# Tuning a nanobody against an OriC-binding nucleoid-associated protein

The target is an OriC-binding nucleoid-associated protein from Erwiniaceae, and the binder is a nanobody. Every complex here is a computed model, and every outcome is a prediction rather than a measurement.

Target sequence: MTVHDYLLKFRKVSSLDSLERLFDHLNYSLTDEQDIINMYRAADHRRAELVSGGRLFDLGQVPKSVWHYVV

Starting nanobody: DVQLVESGGGLVNPGGSLRLSCAASGRLSNIGVMGWFRQAPGKEREFVVAIFWYGGTVDAVSLEGRFTISRDNAKNTVYLQINSLRPEDTAVYYCASKSPRFVPSSNIEARFDYWGQGTLVTVSS

Backbone model:
């Protein structure tokens, strides 16, 4: 699955708690390295959206200043 | 479970450069982000830069891009390149790591689980 595919899955939840539960499930169940990398990138992107009041950003368009809240 | 060992600190002249290293060992599956913090005399420890497992980086806005993080996954090591050193860069530099799972906190330092012992960088005044 692509980064965008995982982002759509994460966009079905609206809280950090719900997102981290879905993240934990995927992190436990995924075995393919590229799927894991894509999932991790999508999770960080969705975390950035949620800490920005739920604002949606296209991939690659999260402002640099937002990443400090995600790390 | 994770052990972090910094090296490369020392005395440098203003305008010089220095490269710090941080080697990780132990339970590497607990590492999602590695980064660098620093603590100057009489100040709180502050965030410098971090690198995500997949290669993305985040730096502190106030540091003007003079600090560059990189990683060597084969050696489980991250590096901090410090350029154009100034006397105010004098500090103990700490390597730190956190799991891939996000922990919400307004204090970025509190999100990191494992810490190295620190390496002293002194820039002559």
């Amino acid at each position: 699955m692509t980064v965008h595919d995982y982002l759509l899955k994460f966009r079905k939840v609206s809280s950090l708690d719900s997102l981290e539960r879905l993240f934990d499930h995927l992190n436990y169940s995924l075995t393919d390295e590229q799927d894991i990398i894509n999932m991790y990138r999508a999770a960080d992107h969705r975390r950035a959206e949620l800490v920005s009041g739920g604002r949606l950003f296209d991939l690659g368009q999260v402002p640099k200043s937002v990443w400090h809240y995600v790390v | 479970d994770v052990q972090l060992v910094e090296s490369g600190g020392g005395l440098v002249n203003p305008g010089g450069s220095l490269r710090l290293s941080c080697a990780a060992s132990g339970r590497l599956s607990n590492i999602g982000v590695m980064g660098w913090f620093r603590q100057a005399p009489g100040k709180e420890r502050e965030f410098v830069v971090a690198i995500f497992w997949y290669g993305g980086t985040v730096d502190a806005v106030s540091l003007e891009g003079r600090f560059t993080i990189s990683r060597d996954n084969a050696k489980n090591t991250v590096y901090l390149q410090i350029n154009s050193l100034r006397p105010e860069d004098t500090a103990v530099y700490y390597c730190a790591s956190k799991s891939p799972r996000f922990v919400p906190s307004s204090n970025i330092e509190a999100r990191f689980d494992y810490w190295g012992q620190g390496t002293l960088v002194t820039v002559s005044s």

Residues are numbered sequentially along each chain, without an antibody scheme. The starting design meets a mostly helical surface through two loops. In CDR2, Phe52, Trp53 and Tyr54 cover the target's Ile37 to Asp44 stretch, while Val58 and Asp59 reach target His68. In CDR3, Pro100, Arg101 and Phe102 lie around target Leu16 to Asp24, and Arg111 meets the target's C-terminal end. Each round mutates the running best, initially this design.

## Round 1: Tyr54Phe

Problem: Should Tyr54Phe be considered a downgrade from the running best?

Solution: No, it is predicted to be essentially a lateral move, and Tyr54 stays. Removing this CDR2 hydroxyl costs the hydrogen bond to target Asp44, and the ring trades target Tyr40 for Trp67. Binder Asp59 loses its salt bridge to target Lys64, and binder Arg111 its bond to the His68 backbone. New contacts, including binder Phe52 against target Val70, may compensate.

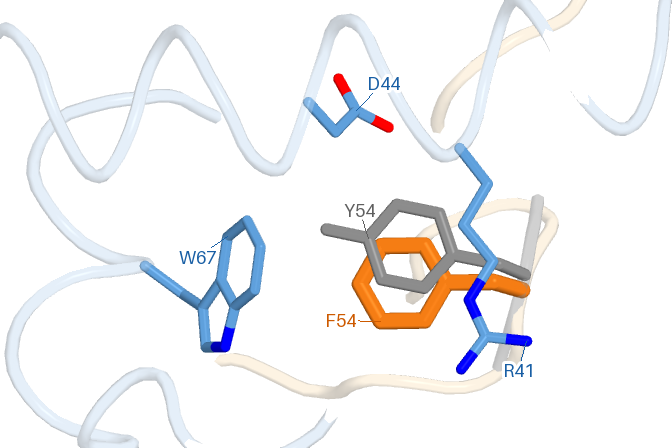
Tyr54Phe near target Arg41, Asp44 and Trp67, with the old binder laid onto the new pose (old side chain gray, new orange, target blue). In every panel, a dashed line is a polar contact in that particular model; only those that persist from model to model count as bonds in the text.

## Round 2: Phe112Ile

Problem: Does Phe112Ile weaken or strengthen the modelled grip on the target?

Solution: It strengthens it, and Ile112 joins the running best. In CDR3, phenylalanine only grazes target Val71, and isoleucine makes no lasting contact, so the benefit is probably indirect. Binder Tyr54 gains a backbone hydrogen bond with target Arg41 and binder Val58 reaches Val71, although the Asp59 salt bridge disappears.

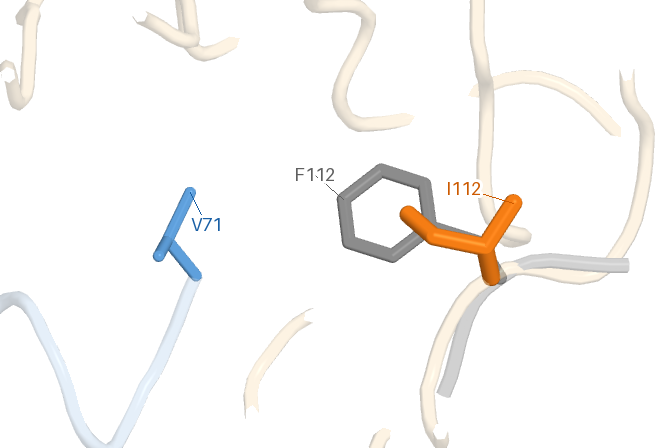
Phe112Ile beside target Val71.

## Round 3: Asp59Leu

Problem: Does Asp59Leu tend to improve or spoil predicted binding?

Solution: It seems to do neither, so Asp59 stays. Both residues make a backbone hydrogen bond from CDR2 to target His68, which plausibly needs no particular side chain.

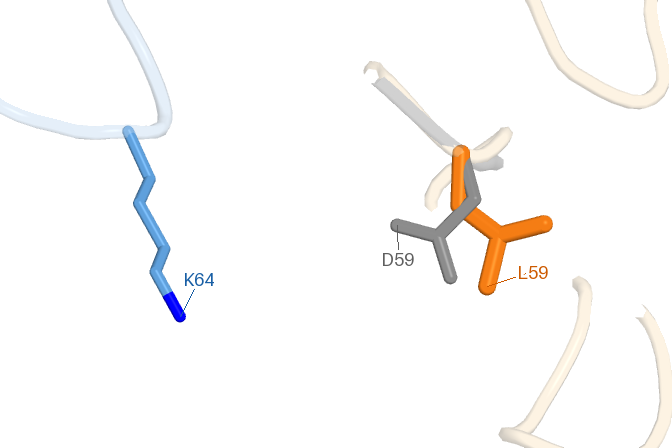
Asp59Leu near target Lys64.

## Round 4: Phe102Ile

Problem: Does Phe102Ile damage predicted binding?

Solution: It does, severely, and is dropped. In CDR3, Phe102 nestles among target Leu16, Arg47, Val51, Tyr69 and Val70, with a backbone hydrogen bond to Glu20. With isoleucine, the binder cannot be placed reliably. A short, branched side chain probably cannot fill the ring's space.

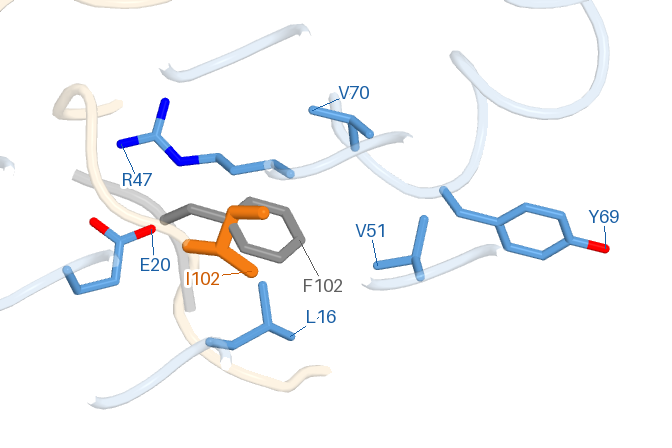
Phe102Ile among target Leu16, Glu20, Arg47, Val51, Tyr69 and Val70.

## Round 5: Val33Ile

Problem: What's the verdict on Val33Ile?

Solution: Unfavourable, with much weaker predicted binding, so Val33 stays. This CDR1 residue goes from brushing target Val71 to pressing against it. However, binder Lys98 loses Val71 and binder Tyr54 loses its bond with target Arg41, suggesting that the extra methyl group crowds the interface.

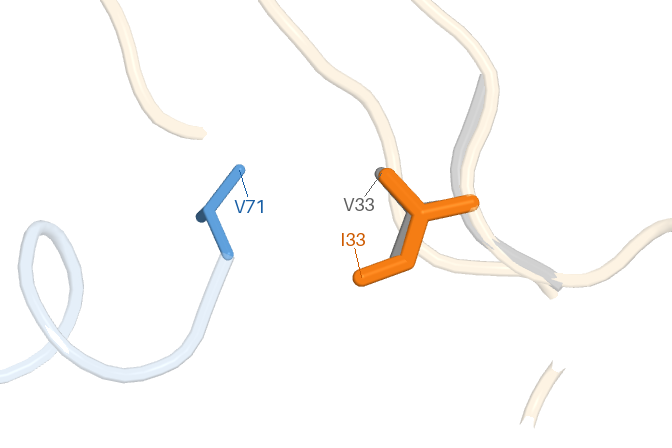
Val33Ile beside target Val71.

## Round 6: Arg101Trp

Problem: Is Arg101Trp a downgrade from the running best?

Solution: Yes, a large predicted downgrade, and it is discarded. In CDR3, Arg101 lies against target Phe23 and forms a salt bridge with Asp24. Tryptophan yields no dependable binding position, perhaps because its bulky, neutral ring cannot replace that charge pairing.

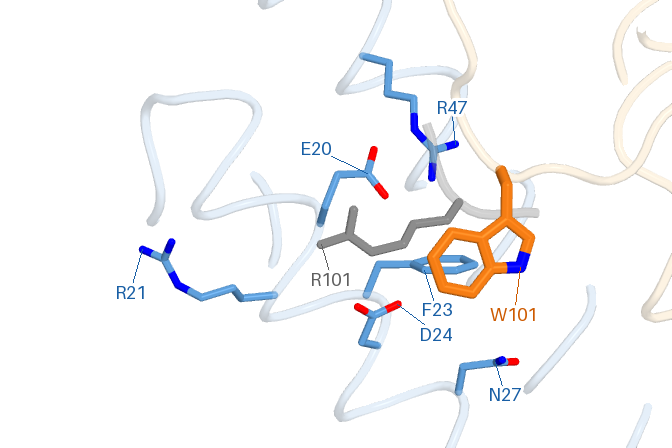
Arg101Trp near target Glu20, Phe23, Asp24 and Asn27.

## Round 7: Tyr54Phe

Problem: With Ile112 now present, does Tyr54Phe weaken or strengthen the modelled grip?

Solution: It weakens it greatly, and Tyr54 stays. The ring reaches target Trp67 but leaves Tyr40 and Asp44, and its hydrogen bonds with Arg41 and Asp44 vanish. Binder Asp59 and Arg111 lose their bonds to target His68, and binder Phe102 leaves Leu16. Since this mutation is neutral in round 1, its cost appears to depend on the surrounding design.

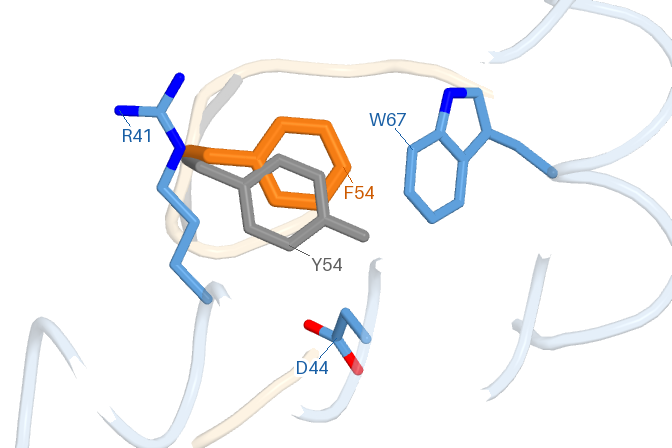
Tyr54Phe near target Arg41, Asp44 and Trp67, with the old binder laid onto the new pose.

## Round 8: Phe102Met

Problem: Does Phe102Met tend to improve or spoil predicted binding?

Solution: It tends to spoil it, so Phe102 stays. Methionine keeps target Leu16, Arg47, Val51 and the bond to Glu20, but misses Tyr69 and Val70. Its flexible chain seems to fit better than isoleucine, yet lacks the ring's breadth.

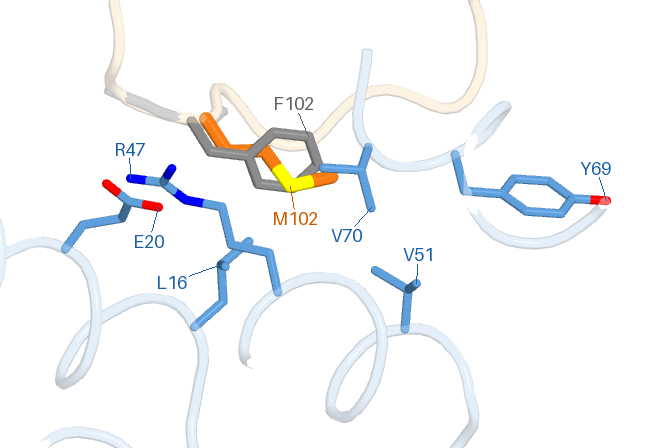
Phe102Met among target Leu16, Glu20, Arg47, Val51, Tyr69 and Val70.

## Round 9: Pro100Leu

Problem: Does Pro100Leu damage predicted binding?

Solution: It does, badly, and is set aside. Pro100 rests against target Phe23 and Tyr40, and its backbone hydrogen-bonds to Arg47. Leucine leaves the complex without a trustworthy arrangement. Proline's rigidity may hold CDR3 in shape for its neighbours.

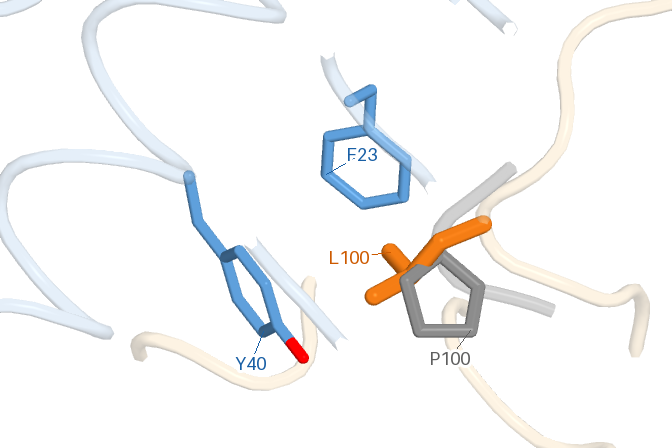
Pro100Leu beside target Phe23 and Tyr40.

## Round 10: Tyr54Trp

Problem: What's the verdict on Tyr54Trp?

Solution: Favourable: predicted binding improves greatly, and Trp54 is carried forward. Tryptophan keeps target Tyr40, Arg41 and Asp44 while adding Trp67. Unlike phenylalanine, it has a ring NH to donate, and the hydrogen bond to Asp44 survives. That combination apparently outweighs losing the backbone bond with Arg41 and binder Trp53's contact with target Ile37.

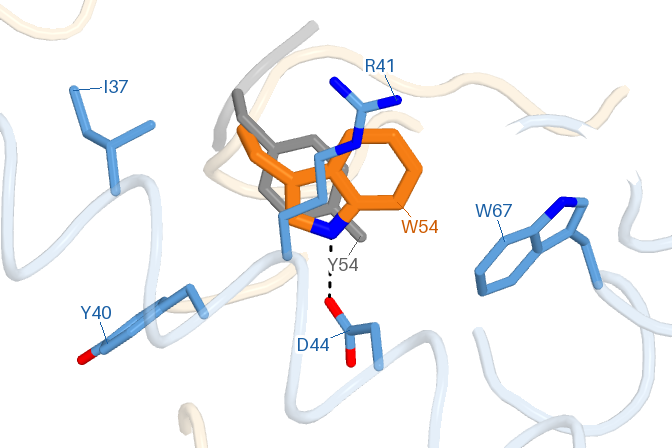
Tyr54Trp among target Ile37, Tyr40, Arg41, Asp44 and Trp67.

## Round 11: Val33Ala

Problem: Should Val33Ala be considered a downgrade from the running best?

Solution: No, the prediction is essentially level, and Val33 stays. Valine by now sits against target Val71, which alanine only skims, while binder framework residue Phe47 picks up target His68. Position 33 seems to tolerate shrinking better than growing.

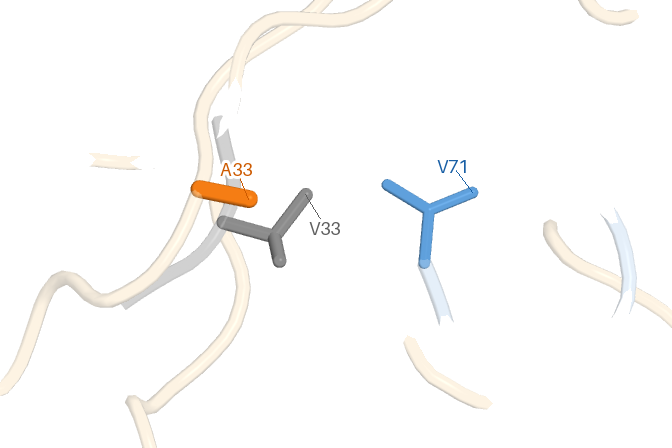
Val33Ala beside target Val71.

## Round 12: Leu28Thr

Problem: Does Leu28Thr weaken or strengthen the modelled grip?

Solution: It strengthens it, and Thr28 enters the running best. Neither the hydrophobic leucine nor the smaller, polar threonine makes sustained target contact from this CDR1 position, so the contacts do not explain the gain.

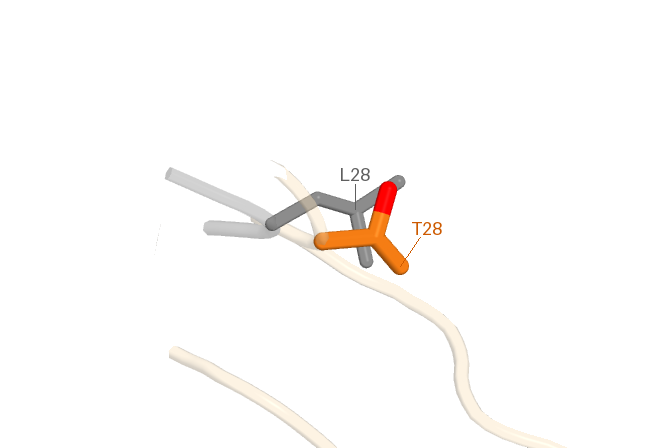
Leu28Thr, with no target residue close enough to draw.

## Round 13: Asp59Thr

Problem: Does Asp59Thr tend to improve or spoil predicted binding?

Solution: Apparently neither, and Asp59 stays. In the running best, aspartate again forms a salt bridge with target Lys64. Threonine gives this up but keeps the backbone bond to His68, suggesting that the charge adds little.

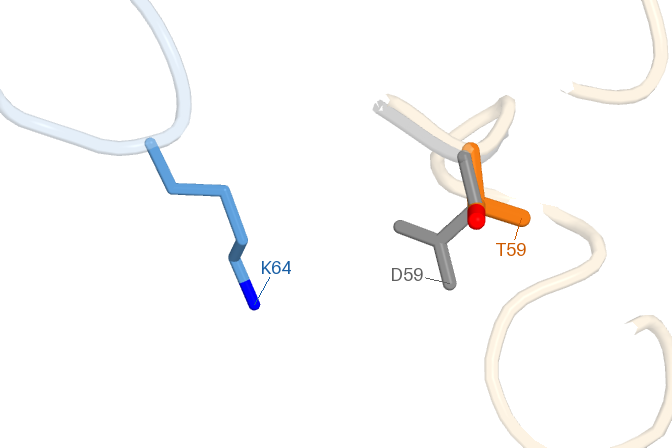
Asp59Thr near target Lys64.

## Round 14: Arg101Asp

Problem: Does Arg101Asp damage predicted binding?

Solution: It does, heavily, and is not kept. The short, acidic side chain loses target Phe23 and Asp24 and finds no steady replacement. Binder Val33 also leaves target Val71, and the Asp59 salt bridge breaks. Reversing the charge near an acidic target residue probably unsettles the wider interface.

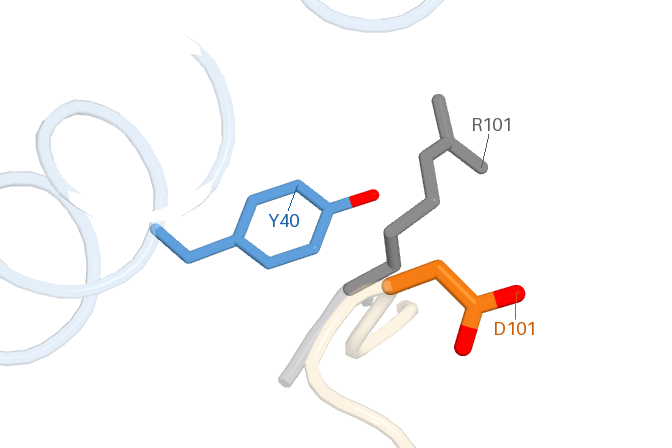
Arg101Asp with target Tyr40, the old binder laid onto the new pose.

## Round 15: Arg101Glu

Problem: What's the verdict on Arg101Glu?

Solution: Unfavourable, with weaker predicted binding, so Arg101 stays. Glutamate loses target Phe23 and puts a negative charge close to Asp24, likely turning attraction into repulsion. The contacts do not show why it suffers less than aspartate.

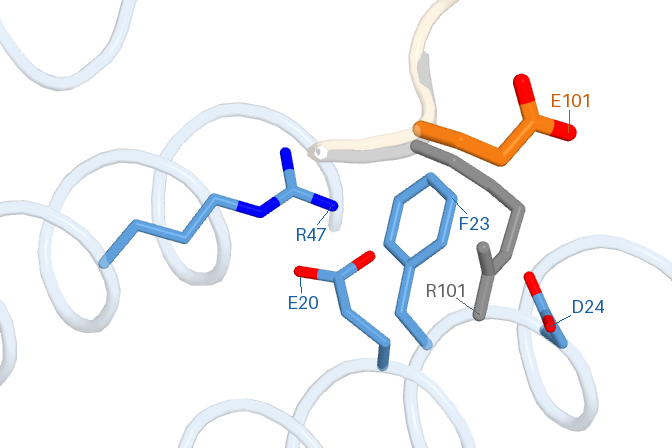
Arg101Glu near target Glu20, Phe23, Asp24 and Arg47.

## Round 16: Arg111Tyr

Problem: Is Arg111Tyr a downgrade from the running best?

Solution: Yes, a steep predicted downgrade, and Arg111 stays. From CDR3, arginine hydrogen-bonds to the backbone of target His68 and Val71, whereas tyrosine holds no persistent contact. A stiff ring with a lone hydroxyl probably cannot match arginine's reach and hydrogen-bond donors.

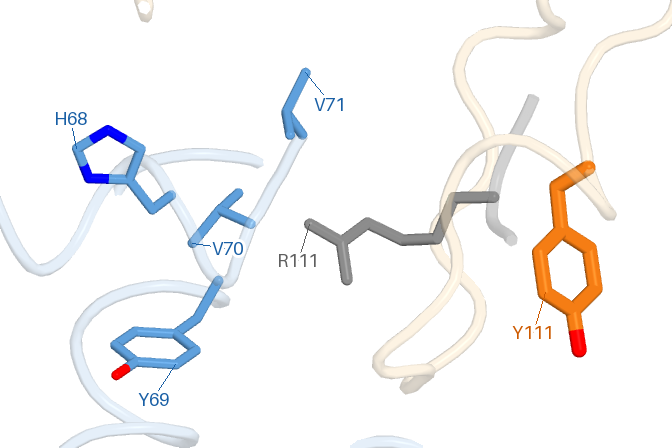
Arg111Tyr near target His68, Tyr69, Val70 and Val71.

## Round 17: Phe52Met

Problem: Does Phe52Met weaken or strengthen the modelled grip?

Solution: It weakens it, and Phe52 stays. In CDR2, methionine retains target Asp44, Trp67 and Val71 but loses Val70, and binder Arg101 slips off target Phe23. The flat ring seems to fill this space more completely.

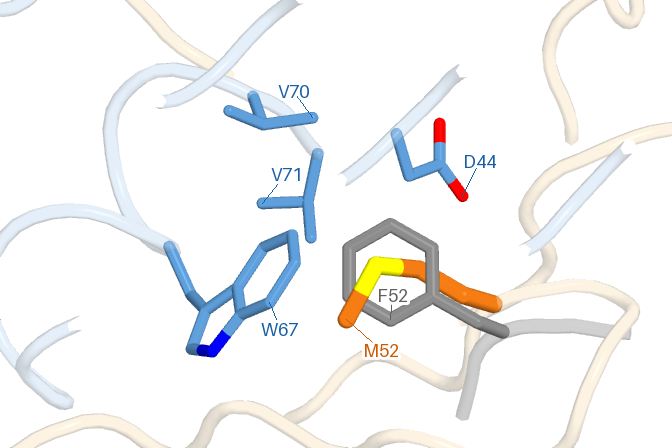
Phe52Met among target Asp44, Trp67, Val70 and Val71.

## Round 18: Asp59Ala

Problem: Does Asp59Ala tend to improve or spoil predicted binding?

Solution: It seems to do neither, and Asp59 stays. Alanine gives up the salt bridge to target Lys64 but, like leucine and threonine, preserves the backbone bond to His68.

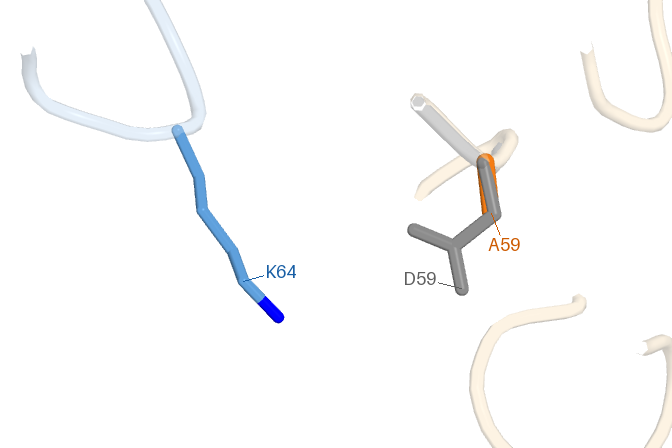
Asp59Ala near target Lys64.

## The final design

The best design overall carries Phe112Ile, Tyr54Trp and Leu28Thr. It is predicted to bind far better than the start, and its interface is modelled with confidence.

Final nanobody: DVQLVESGGGLVNPGGSLRLSCAASGRTSNIGVMGWFRQAPGKEREFVVAIFWWGGTVDAVSLEGRFTISRDNAKNTVYLQINSLRPEDTAVYYCASKSPRFVPSSNIEARIDYWGQGTLVTVSS

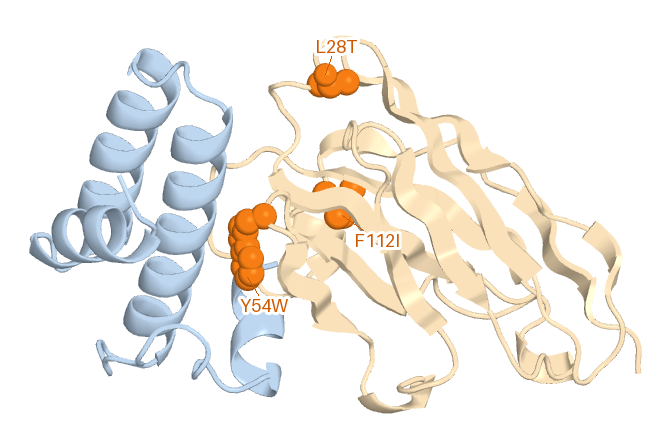
The whole final complex, target pale blue and binder pale orange, with side chains that differ from the start as orange spheres.

## What this target wants from a binder

The predictions favor broad aromatic side chains in the main packing sites. Binder Trp54 spans target Tyr40 to Trp67 while hydrogen-bonding to Asp44, Phe52 covers Trp67, Val70 and Val71, and Phe102 fills the space between Leu16 and Val70. They also favor proline at binder position 100, arginine at 101 opposite target Asp24, and arginine at 111 against the target's C-terminal backbone.

Binder position 59 accepts varied side chains, while Thr28 and Ile112 help without steady target contact. The predictions argue against acidic residues or tryptophan at binder position 101, non-aromatic replacements at 52 and 102, leucine at 100, tyrosine at 111 and added bulk at 33. Phenylalanine at 54 is neutral at best.